Side-chain changes in a nanobody designed against lachrymatory factor synthase

The target is lachrymatory factor synthase from Saponaria officinalis.

Target sequence: MEKWEEKVRTKLKTRKPKEIWALFKDFFNLHKYFPNLKNSYGLHGTNGEPGCIRYCLGGSIKTDGGGDCIAFSKERLLAIDDVNMSLKYEIVECNIGFEGYESTVRISPNDDDDQGCVVEWGFSVEPFPGMRFDDLVGKYEVGLLKMVMAMEESLKNEDV

Starting nanobody, numbered sequentially along the chain: QVQLVESGGGSVQAGGSLRLSCAASGYTFEDLIIAWFRQAPGKGDERVAVIIVITDTANYADSVKGRFTISQDNAKNTVYLQMNSLKPEDTALYYCASINVDYGDDVKYNWGQGTQVTVSS

The two are predicted to dock like this:
């Protein structure tokens, strides 16, 4: 069975790549900028160094038994490249059904606007029963958009 | 509820061009992600282009990159797919679809009815 792989992307017009990259490489603090997370924190290692592991606590999900539980994932940073502003991570444990999950984030210049950037978020995962591939891609597109909007809002509050 | 109405399909010779339109209503246009899908005979759906309305970010399938351009007209709540250098393999039923960005619990596409594109050799 082939893996599901896709990249989603969005552009920002007012923030340069390094500003956004600084937020993504703050690996343990994803919840500050990702509205889908209730919390995140470091479980192992030094923040931003390969081998470190973050805990991500999401929202409520329905189980097969009809009860609710809180979504979570434990995610290991596999690689980080400050020069190319990219990182790669994997899910080492979760309750959301993902198997063989790896993801990449890359920040690059916006070819159309020197004052902005492009954020790409890619994933590779084994097919998830009970979900369409295109619906998973849609969730990533929405999640990425919400994340970058929160990052822009956070950076506006820090401008002095 | 989002309603999507496609138009602009038709028949064209190989190498020709068509422009598809997707008019959206029933939701704030800026809060939509709008995609074009196509289904060719005997094949599954393919998402050929997507636009994130608020950031004006476009992305394309490799099969159409360089030939198709997705764009938007906010005054008309409409997304366009300009299809140039059309090939017989582009023959398909083309659908637009949308995602409401602010509905966070269960992200699913809202589908249009589709418009047929036929490219003759």
């Amino acid at each position: 069975m082939e893996k599901w792989e896709e990249k989603v992307r969005t552009k920002l017009k007012t923030r340069k790549p390094k500003e956004i990259w600084a937020l993504f490489k703050d690996f343990f603090n994803l919840h500050k900028y990702f509205p889908n997370l209730k919390n995140s924190y470091g479980l192992h290692g030094t923040n931003g160094e390969p081998g470190c592991i973050r805990y991500c606590l999401g929202g409520s999900i329905k189980t097969d038994g009809g009860g609710d539980c809180i979504a979570f994932s434990k995610e290991r940073l596999l690689a980080i490249d400050d020069v190319n502003m990219s990182l790669k991570y994997e899910i080492v444990e979760c309750n959301i059904g993902f198997e063989g999950y790896e993801s990449t984030v890359r920040i690059s210049p916006n070819d159309d606007d020197d004052q902005g950037c492009v954020v790409e978020w890619g994933f590779s995962v084994e097919p998830f029963p009970g979900m369409r591939f295109d619906d998973l891609v849609g969730k990533y597109e929405v999640g990425l958009l919400k994340m970058v909007m929160a990052m822009e809002e956070s950076l506006k509050n820090e401008d002095v | 509820q989002v309603q999507l109405v496609e138009s602009g399909g038709g028949s064209v010779q190989a190498g020709g061009s068509l422009r598809l339109s997707c008019a959206a209503s029933g939701y704030t246009f800026e809060d939509l992600i709008i995609a074009w899908f196509r289904q060719a005979p005997g094949k599954g759906d393919e998402r050929v282009a997507v636009i994130i309305v608020i950031t004006d970010t476009a992305n394309y399938a490799d099969s159409v990159k360089g030939r198709f351009t997705i764009s938007q007209d906010n005054a008309k709540n409409t997304v366009y797919l300009q299809m140039n250098s059309l090939k017989p393999e582009d023959t398909a039923l083309y659908y637009c679809a949308s995602i409401n960005v602010d509905y966070g619990d269960d992200v699913k596409y809202n589908w249009g009815q589709g418009t047929q594109v036929t490219v003759s050799s």

All structures and binding effects described here are predicted by computation, and none has been measured.

The first variant carries Asp56→Leu and Thr57→Leu in the nanobody's CDR2 loop, and is predicted to diminish binding. In the starting design, the backbone of Asp56 hydrogen-bonds to target Lys11, while Thr57 lies along the target strand from Arg9 to Lys11, hydrogen-bonding to Thr10 and the backbone of Lys11. The variant cannot be placed reliably, so its contacts are unknown, but leucine lacks the hydroxyl that probably suits Thr57 to this strand. The starting sequence remains the working design.

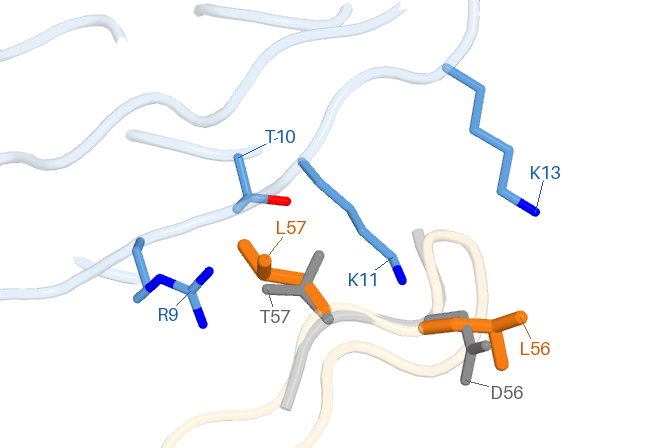
Asp56→Leu and Thr57→Leu laid onto the earlier pose near target Arg9, Thr10 and Lys11, with old side chains gray, new ones orange and target residues blue. Dashes in these pictures mark polar contacts in a single prediction; the text counts only contacts that most of the models share.

With Val50→Tyr in CDR2 and Tyr109→Lys in CDR3, predicted affinity decreases sharply. Val50 only grazes target Glu141, and Tyr109 rests against Asp134 on the target helix. No dependable binding arrangement emerges afterwards. Crowding at position 50 or loss of the aromatic surface at 109 could each be responsible.

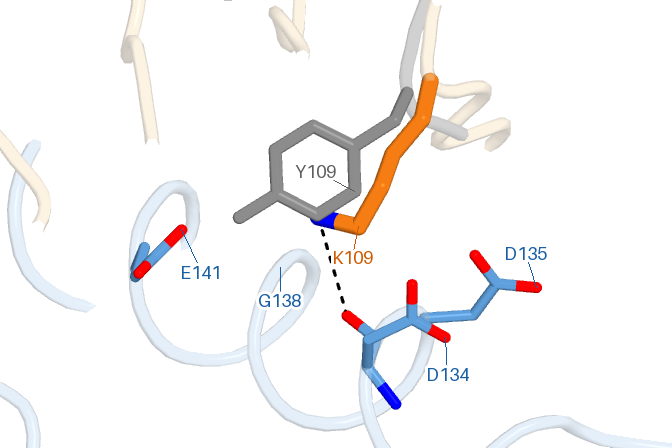
Tyr109→Lys beside target Asp134, Asp135, Gly138 and Glu141.

Pairing Asp56→Arg with Tyr109→Val is predicted to be severely damaging. The original residues meet target Lys11 and Asp134, respectively, and the position of the mutated nanobody is uncertain. Arginine would bring positive charge toward a lysine, while valine may be too short to replace the tyrosine ring. Both variants that remove Tyr109 fare very poorly, although neither tests it alone.

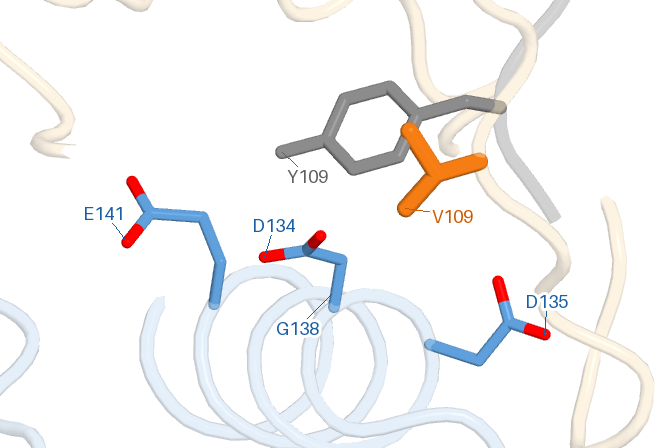
Tyr109→Val with target Asp134, Asp135, Gly138 and Glu141.

The single mutation Ile33→Met, in CDR1, makes computed binding go down. Isoleucine sits against both Glu141 and Val142 of the target helix, whereas methionine keeps only Glu141. Elsewhere, binder Thr57, Asn59 and Val107 lose their packing against target Lys11, Arg9 and Gly138, respectively. New contacts, including a salt bridge from framework Asp45 to target Arg132, evidently do not compensate. A compact, branched side chain seems to seat the helix better than a long, flexible one.

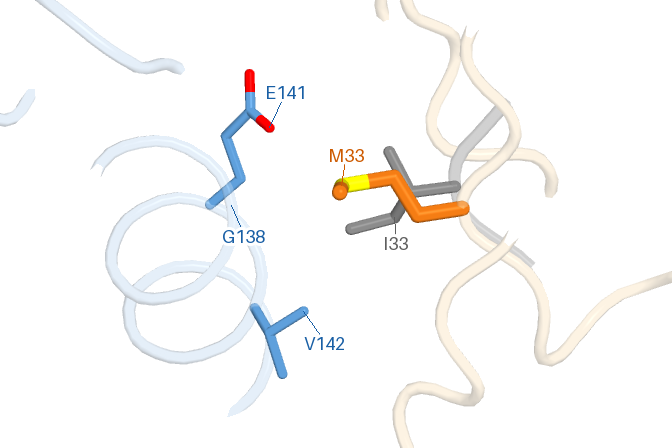
Ile33→Met facing target Gly138, Glu141 and Val142.

Ile33→Arg leaves the nanobody far less likely to bind, by the model. Arginine might be expected to pair with target Glu141, but the prediction settles on no clear complex. Isoleucine also covers the nonpolar target Val142, so the likely difficulty is fitting a long, charged group into a close hydrophobic contact. A nearby acid does not necessarily make a good site for a base.

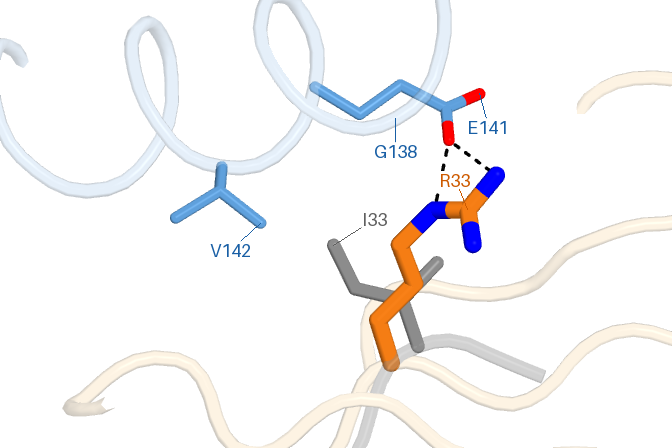
Ile33→Arg facing target Gly138, Glu141 and Val142.

In CDR3, Val101→Leu together with Val107→Thr is predicted to diminish binding. Val101 touches target Leu145 and hydrogen-bonds through its backbone to target Lys146, while Val107 lies over Gly138, Lys139 and Val142 of the target helix. The new contacts cannot be assigned with confidence. Threonine has nearly the shape of valine, but its hydroxyl may be poorly accommodated on this largely nonpolar patch.

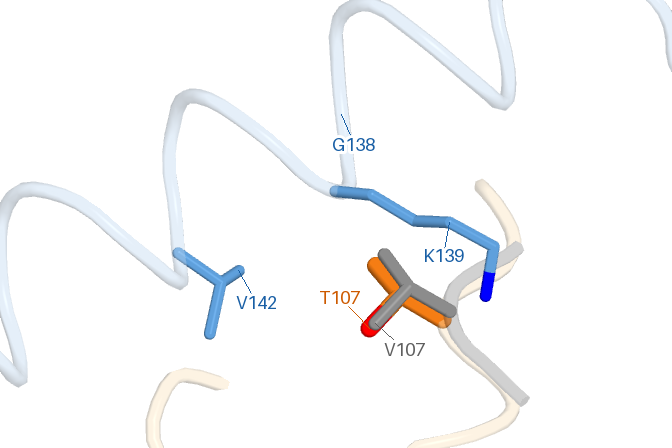
Val107→Thr near target Gly138, Lys139 and Val142.

Val50→Tyr returns, now with Gly104→Lys in CDR3, and computed binding goes down steeply. Both original residues make only glancing contact, Val50 with target Glu141 and Gly104 with target Lys146, and the variant has no well-defined placement. A second large loss with Tyr50 suggests too little room for a ring there, though repulsion between the new lysine and target Lys146 could contribute.

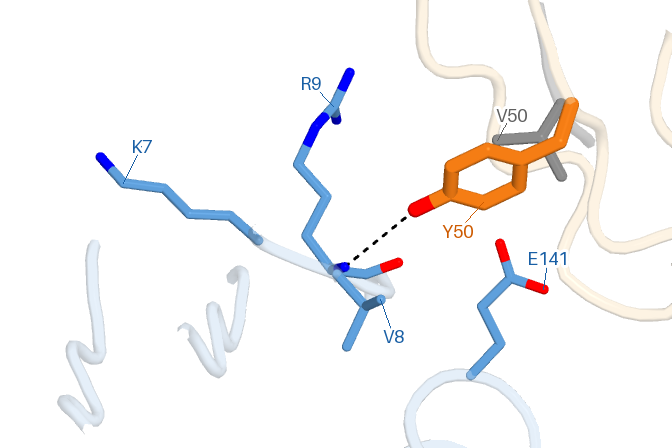
Val50→Tyr among target Lys7, Val8, Arg9 and Glu141.

The combination of Val50→Pro, Ile52→Met and Asp105→Tyr is predicted to be damaging. In the working design, Ile52 of CDR2 spans target Thr10 on the strand and Leu145 on the helix, while Val50 and CDR3 Asp105 merely brush target Glu141 and Lys139. With no trustworthy structure for the new complex, the cause stays open. Proline is one candidate, since it removes a backbone hydrogen-bond donor and could distort the base of CDR2.

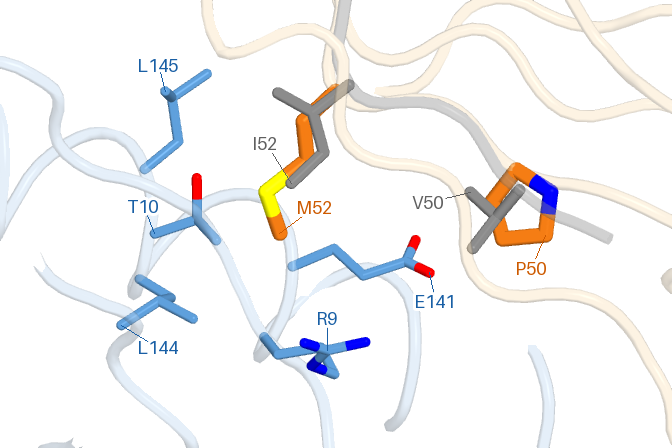
Ile52→Met and Val50→Pro with target Arg9, Thr10, Glu141 and Leu145.

Ile52→Met with Ala58→Ser, both in CDR2, is predicted to boost binding. Methionine retains the contacts with target Thr10 and Leu145 and also reaches Glu141, plausibly filling the space between strand and helix more fully. Ser58 makes the same backbone hydrogen bond to target Arg9 as alanine, while binder Asn59 loses its packing against that arginine. The contacts point toward methionine, but neither mutation is isolated. Both enter the working design.

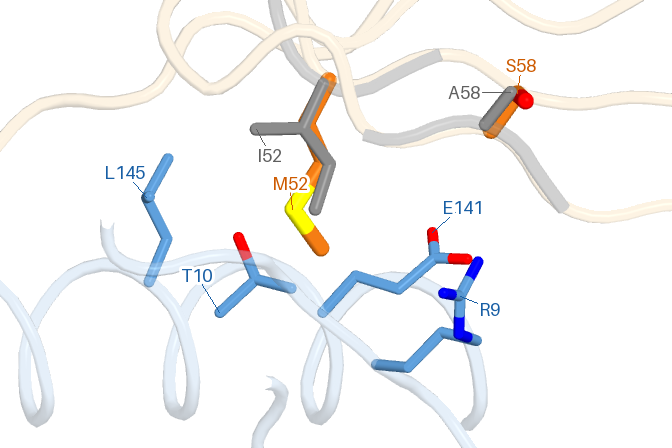
Ile52→Met and Ala58→Ser beside target Arg9, Thr10, Glu141 and Leu145.

On this background, predicted affinity decreases greatly with Ile54→Thr and Asn59→Phe. These CDR2 positions face different parts of the target: Ile54 leans on Leu145, and Asn59 lightly touches Lys7 and Arg9. The model finds no convincing fit for the variant. Threonine makes a hydrophobic contact more polar, and phenylalanine puts a bulky ring beside charged residues, either of which might account for the loss.

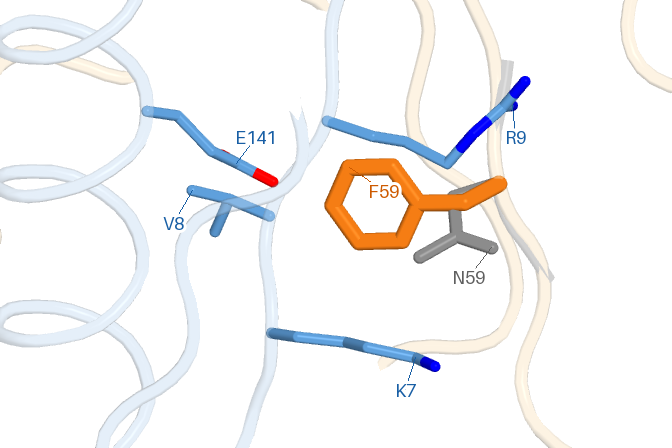
Asn59→Phe laid onto the earlier pose, with target Lys7, Val8, Arg9 and Glu141.

A variant bearing Asp56→Pro and Thr57→Lys is much less likely to bind, by the model. The original pair supplies hydrogen bonds to target Thr10 and Lys11, and no reliable geometry is obtained without it. Proline constrains the backbone, and lysine replaces a short hydroxyl-bearing side chain with a positive charge near target Arg9 and Lys11. Together with the double leucine variant, this suggests that the segment depends on closely matched hydrogen bonding.

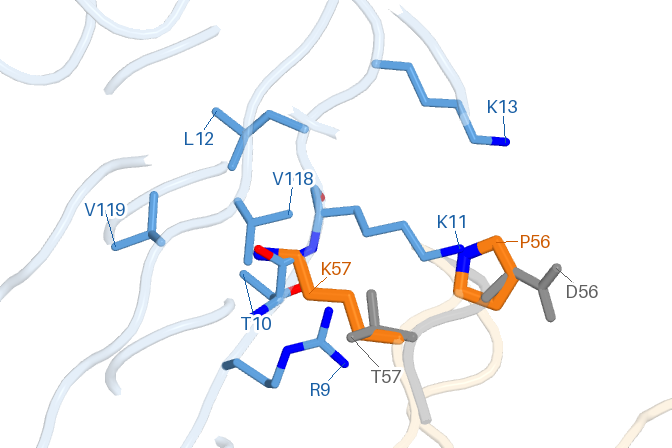
Asp56→Pro and Thr57→Lys laid onto the earlier pose, along target Arg9 to Lys13.

On its own, Val101→Leu is predicted to be tolerated, with binding essentially unchanged. Leucine keeps valine's contact with target Leu145 and adds Val142, while binder Ile33 also comes to touch Leu145. The extra packing brings no evident benefit, and the mutation is not retained. Its neutrality suggests that Val107→Thr was the costly member of the earlier pair, although the background has since changed.

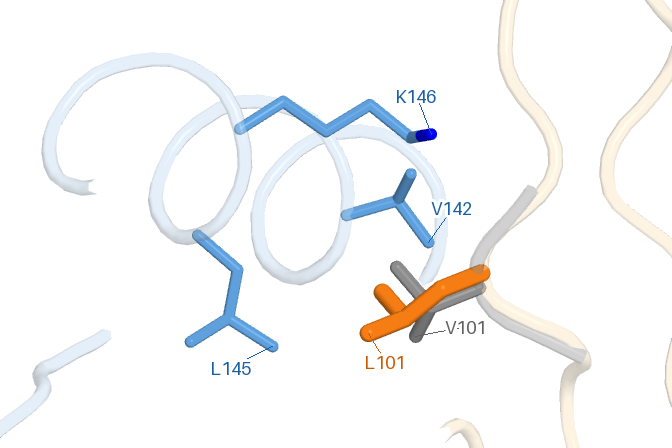
Val101→Leu next to target Val142, Leu145 and Lys146.

With Asp105→Gly, computed binding goes up. The aspartate has no persistent target contact in the working design, whereas the glycine backbone hydrogen-bonds to target Lys139. Packing shifts more widely, as binder Ile33, Val50 and Val101 gain target Leu145, Glu141 and Lys139, respectively, while binder Phe37, Val101 and Val107 lose target Asp134, Leu145 and Val142. Glycine's conformational freedom may let CDR3 settle differently against the helix. The mutation is carried forward.

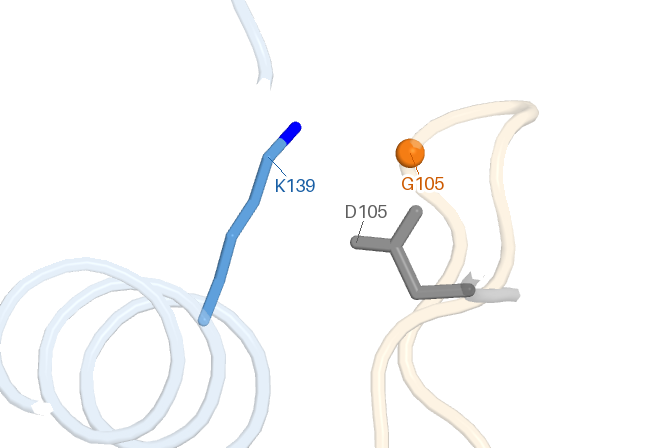
Asp105→Gly near target Lys139, with the old binder laid onto the new pose.

Introducing Thr55→Val, Thr57→Ser and Val107→Ser is predicted to diminish binding. Position 55 trades its hydrogen bond to target Thr10 for contact with Leu145. Ser57 still bonds to the backbone of target Lys11, but loses the bond to Thr10 and the packing against Arg9 and Thr10. Ser107 keeps target Lys139 and gives up Asp135. Among other shifts, binder Asp56 loses its bond to target Lys11, and binder Asp45 approaches the like-charged target Asp134. A loosened hold on the strand may outweigh new polar links from binder Arg47 and Asn59 to target Glu6 and Arg9.

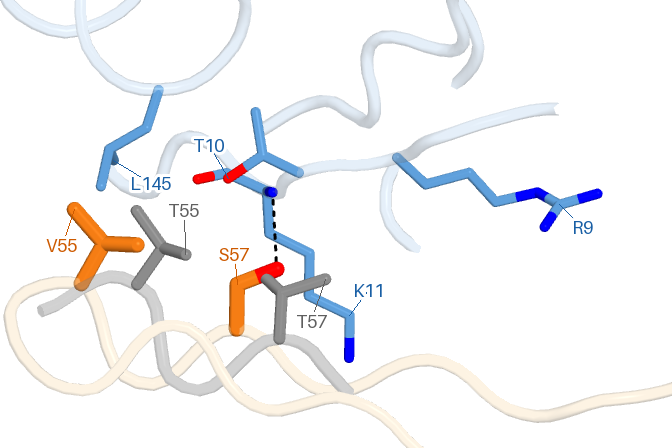
Thr55→Val and Thr57→Ser with target Arg9, Thr10, Lys11 and Leu145.

Predicted affinity increases with Ile54→Ala, Val101→Leu and Gly104→Tyr. Where glycine only skims target Ser60 and Ile61, tyrosine lies across Ser60, Ile61, Lys62 and Asp68 and hydrogen-bonds to Asp68, and the neighboring binder Tyr103 gains contact with Ser60. Leu101 meets target Lys139 and Val142 as valine does, while Ala54 largely gives up isoleucine's packing against target Leu145 and Met149. Tyr104, offering both a broad ring and a hydroxyl, is the likeliest source of the gain, though it is not tested alone. All three mutations join the working design.

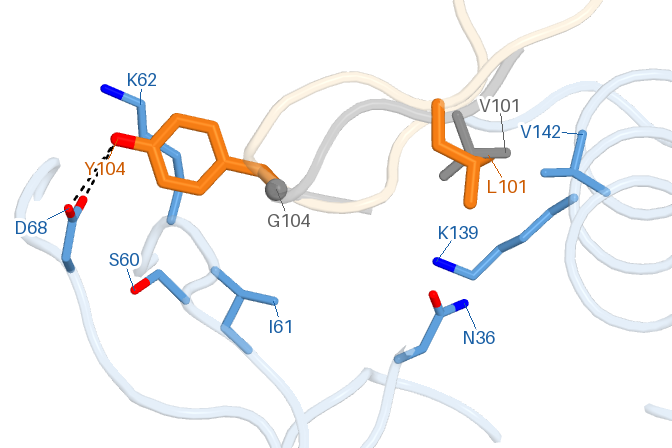
Gly104→Tyr and Val101→Leu with target Ser60, Ile61, Lys62, Asp68, Lys139 and Val142.

Asp31→Val and Ile33→His in CDR1, combined with Thr55→Glu, are predicted to be highly damaging. Asp31 makes no lasting contact, but Ile33 now covers target Glu141, Val142 and Leu145, and Thr55 hydrogen-bonds to target Thr10. The resulting complex is too uncertain to interpret. A poor fit for histidine would agree with the other replacements of Ile33, and glutamate may be unable to preserve the threonine's bond.

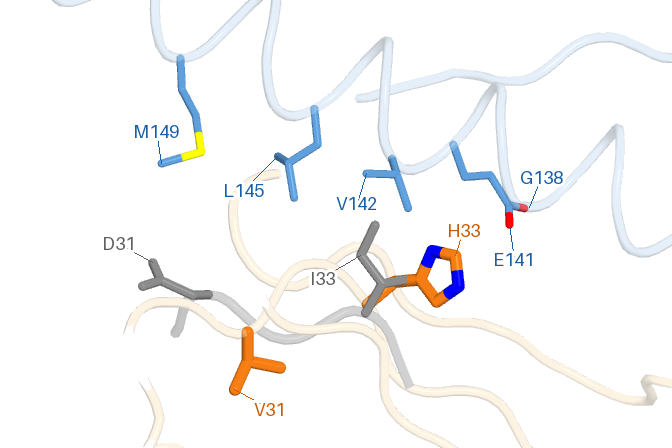
Ile33→His and Asp31→Val laid onto the earlier pose, near target Glu141, Val142, Leu145 and Met149.

The best design overall therefore carries Ile52→Met, Ile54→Ala, Ala58→Ser, Val101→Leu, Gly104→Tyr and Asp105→Gly. By the model it is far more likely to bind than the starting nanobody, and its interface is predicted with confidence.

Final sequence: QVQLVESGGGSVQAGGSLRLSCAASGYTFEDLIIAWFRQAPGKGDERVAVIMVATDTSNYADSVKGRFTISQDNAKNTVYLQMNSLKPEDTALYYCASINLDYYGDVKYNWGQGTQVTVSS

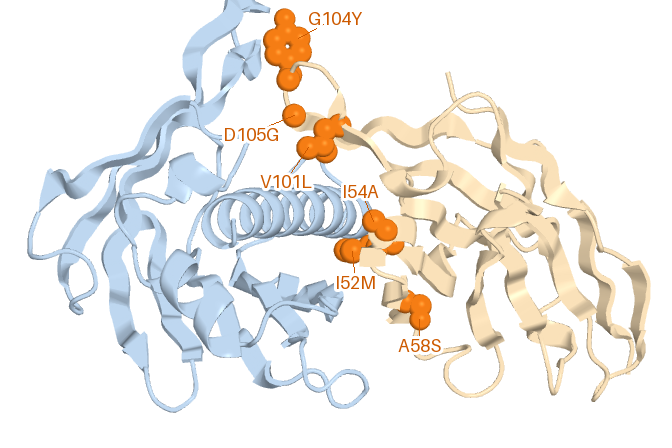
The whole final complex, with the target pale blue, the binder pale orange and side chains that differ from the start as orange spheres.

Against the target helix around Glu141, Val142 and Leu145, the predictions favor moderately sized nonpolar side chains. On the binder, isoleucine is preferred at position 33, methionine at 52 bridges helix and strand, and valine and leucine serve about equally at 101. Binder Val50, Ile99 and Val107 complete this surface, supported by a salt bridge from Arg47 to target Glu141 and a hydrogen bond from Tyr109 to target Asp135.

Along the target strand from Arg9 to Lys11, the predictions favor keeping binder Thr55, Asp56 and Thr57, which combine short polar side chains with backbone hydrogen bonding. In CDR3 they favor glycine at 105, whose backbone reaches target Lys139, and tyrosine at 104, which with Tyr103 extends the interface to the target patch of Ser60, Ile61, Lys62 and Asp68. They disfavor long or charged residues at binder position 33. Less certainly, since the evidence comes from combined mutations, they also disfavor tyrosine or proline at 50, small polar residues at 107, and replacement of Thr55, Thr57 or Tyr109.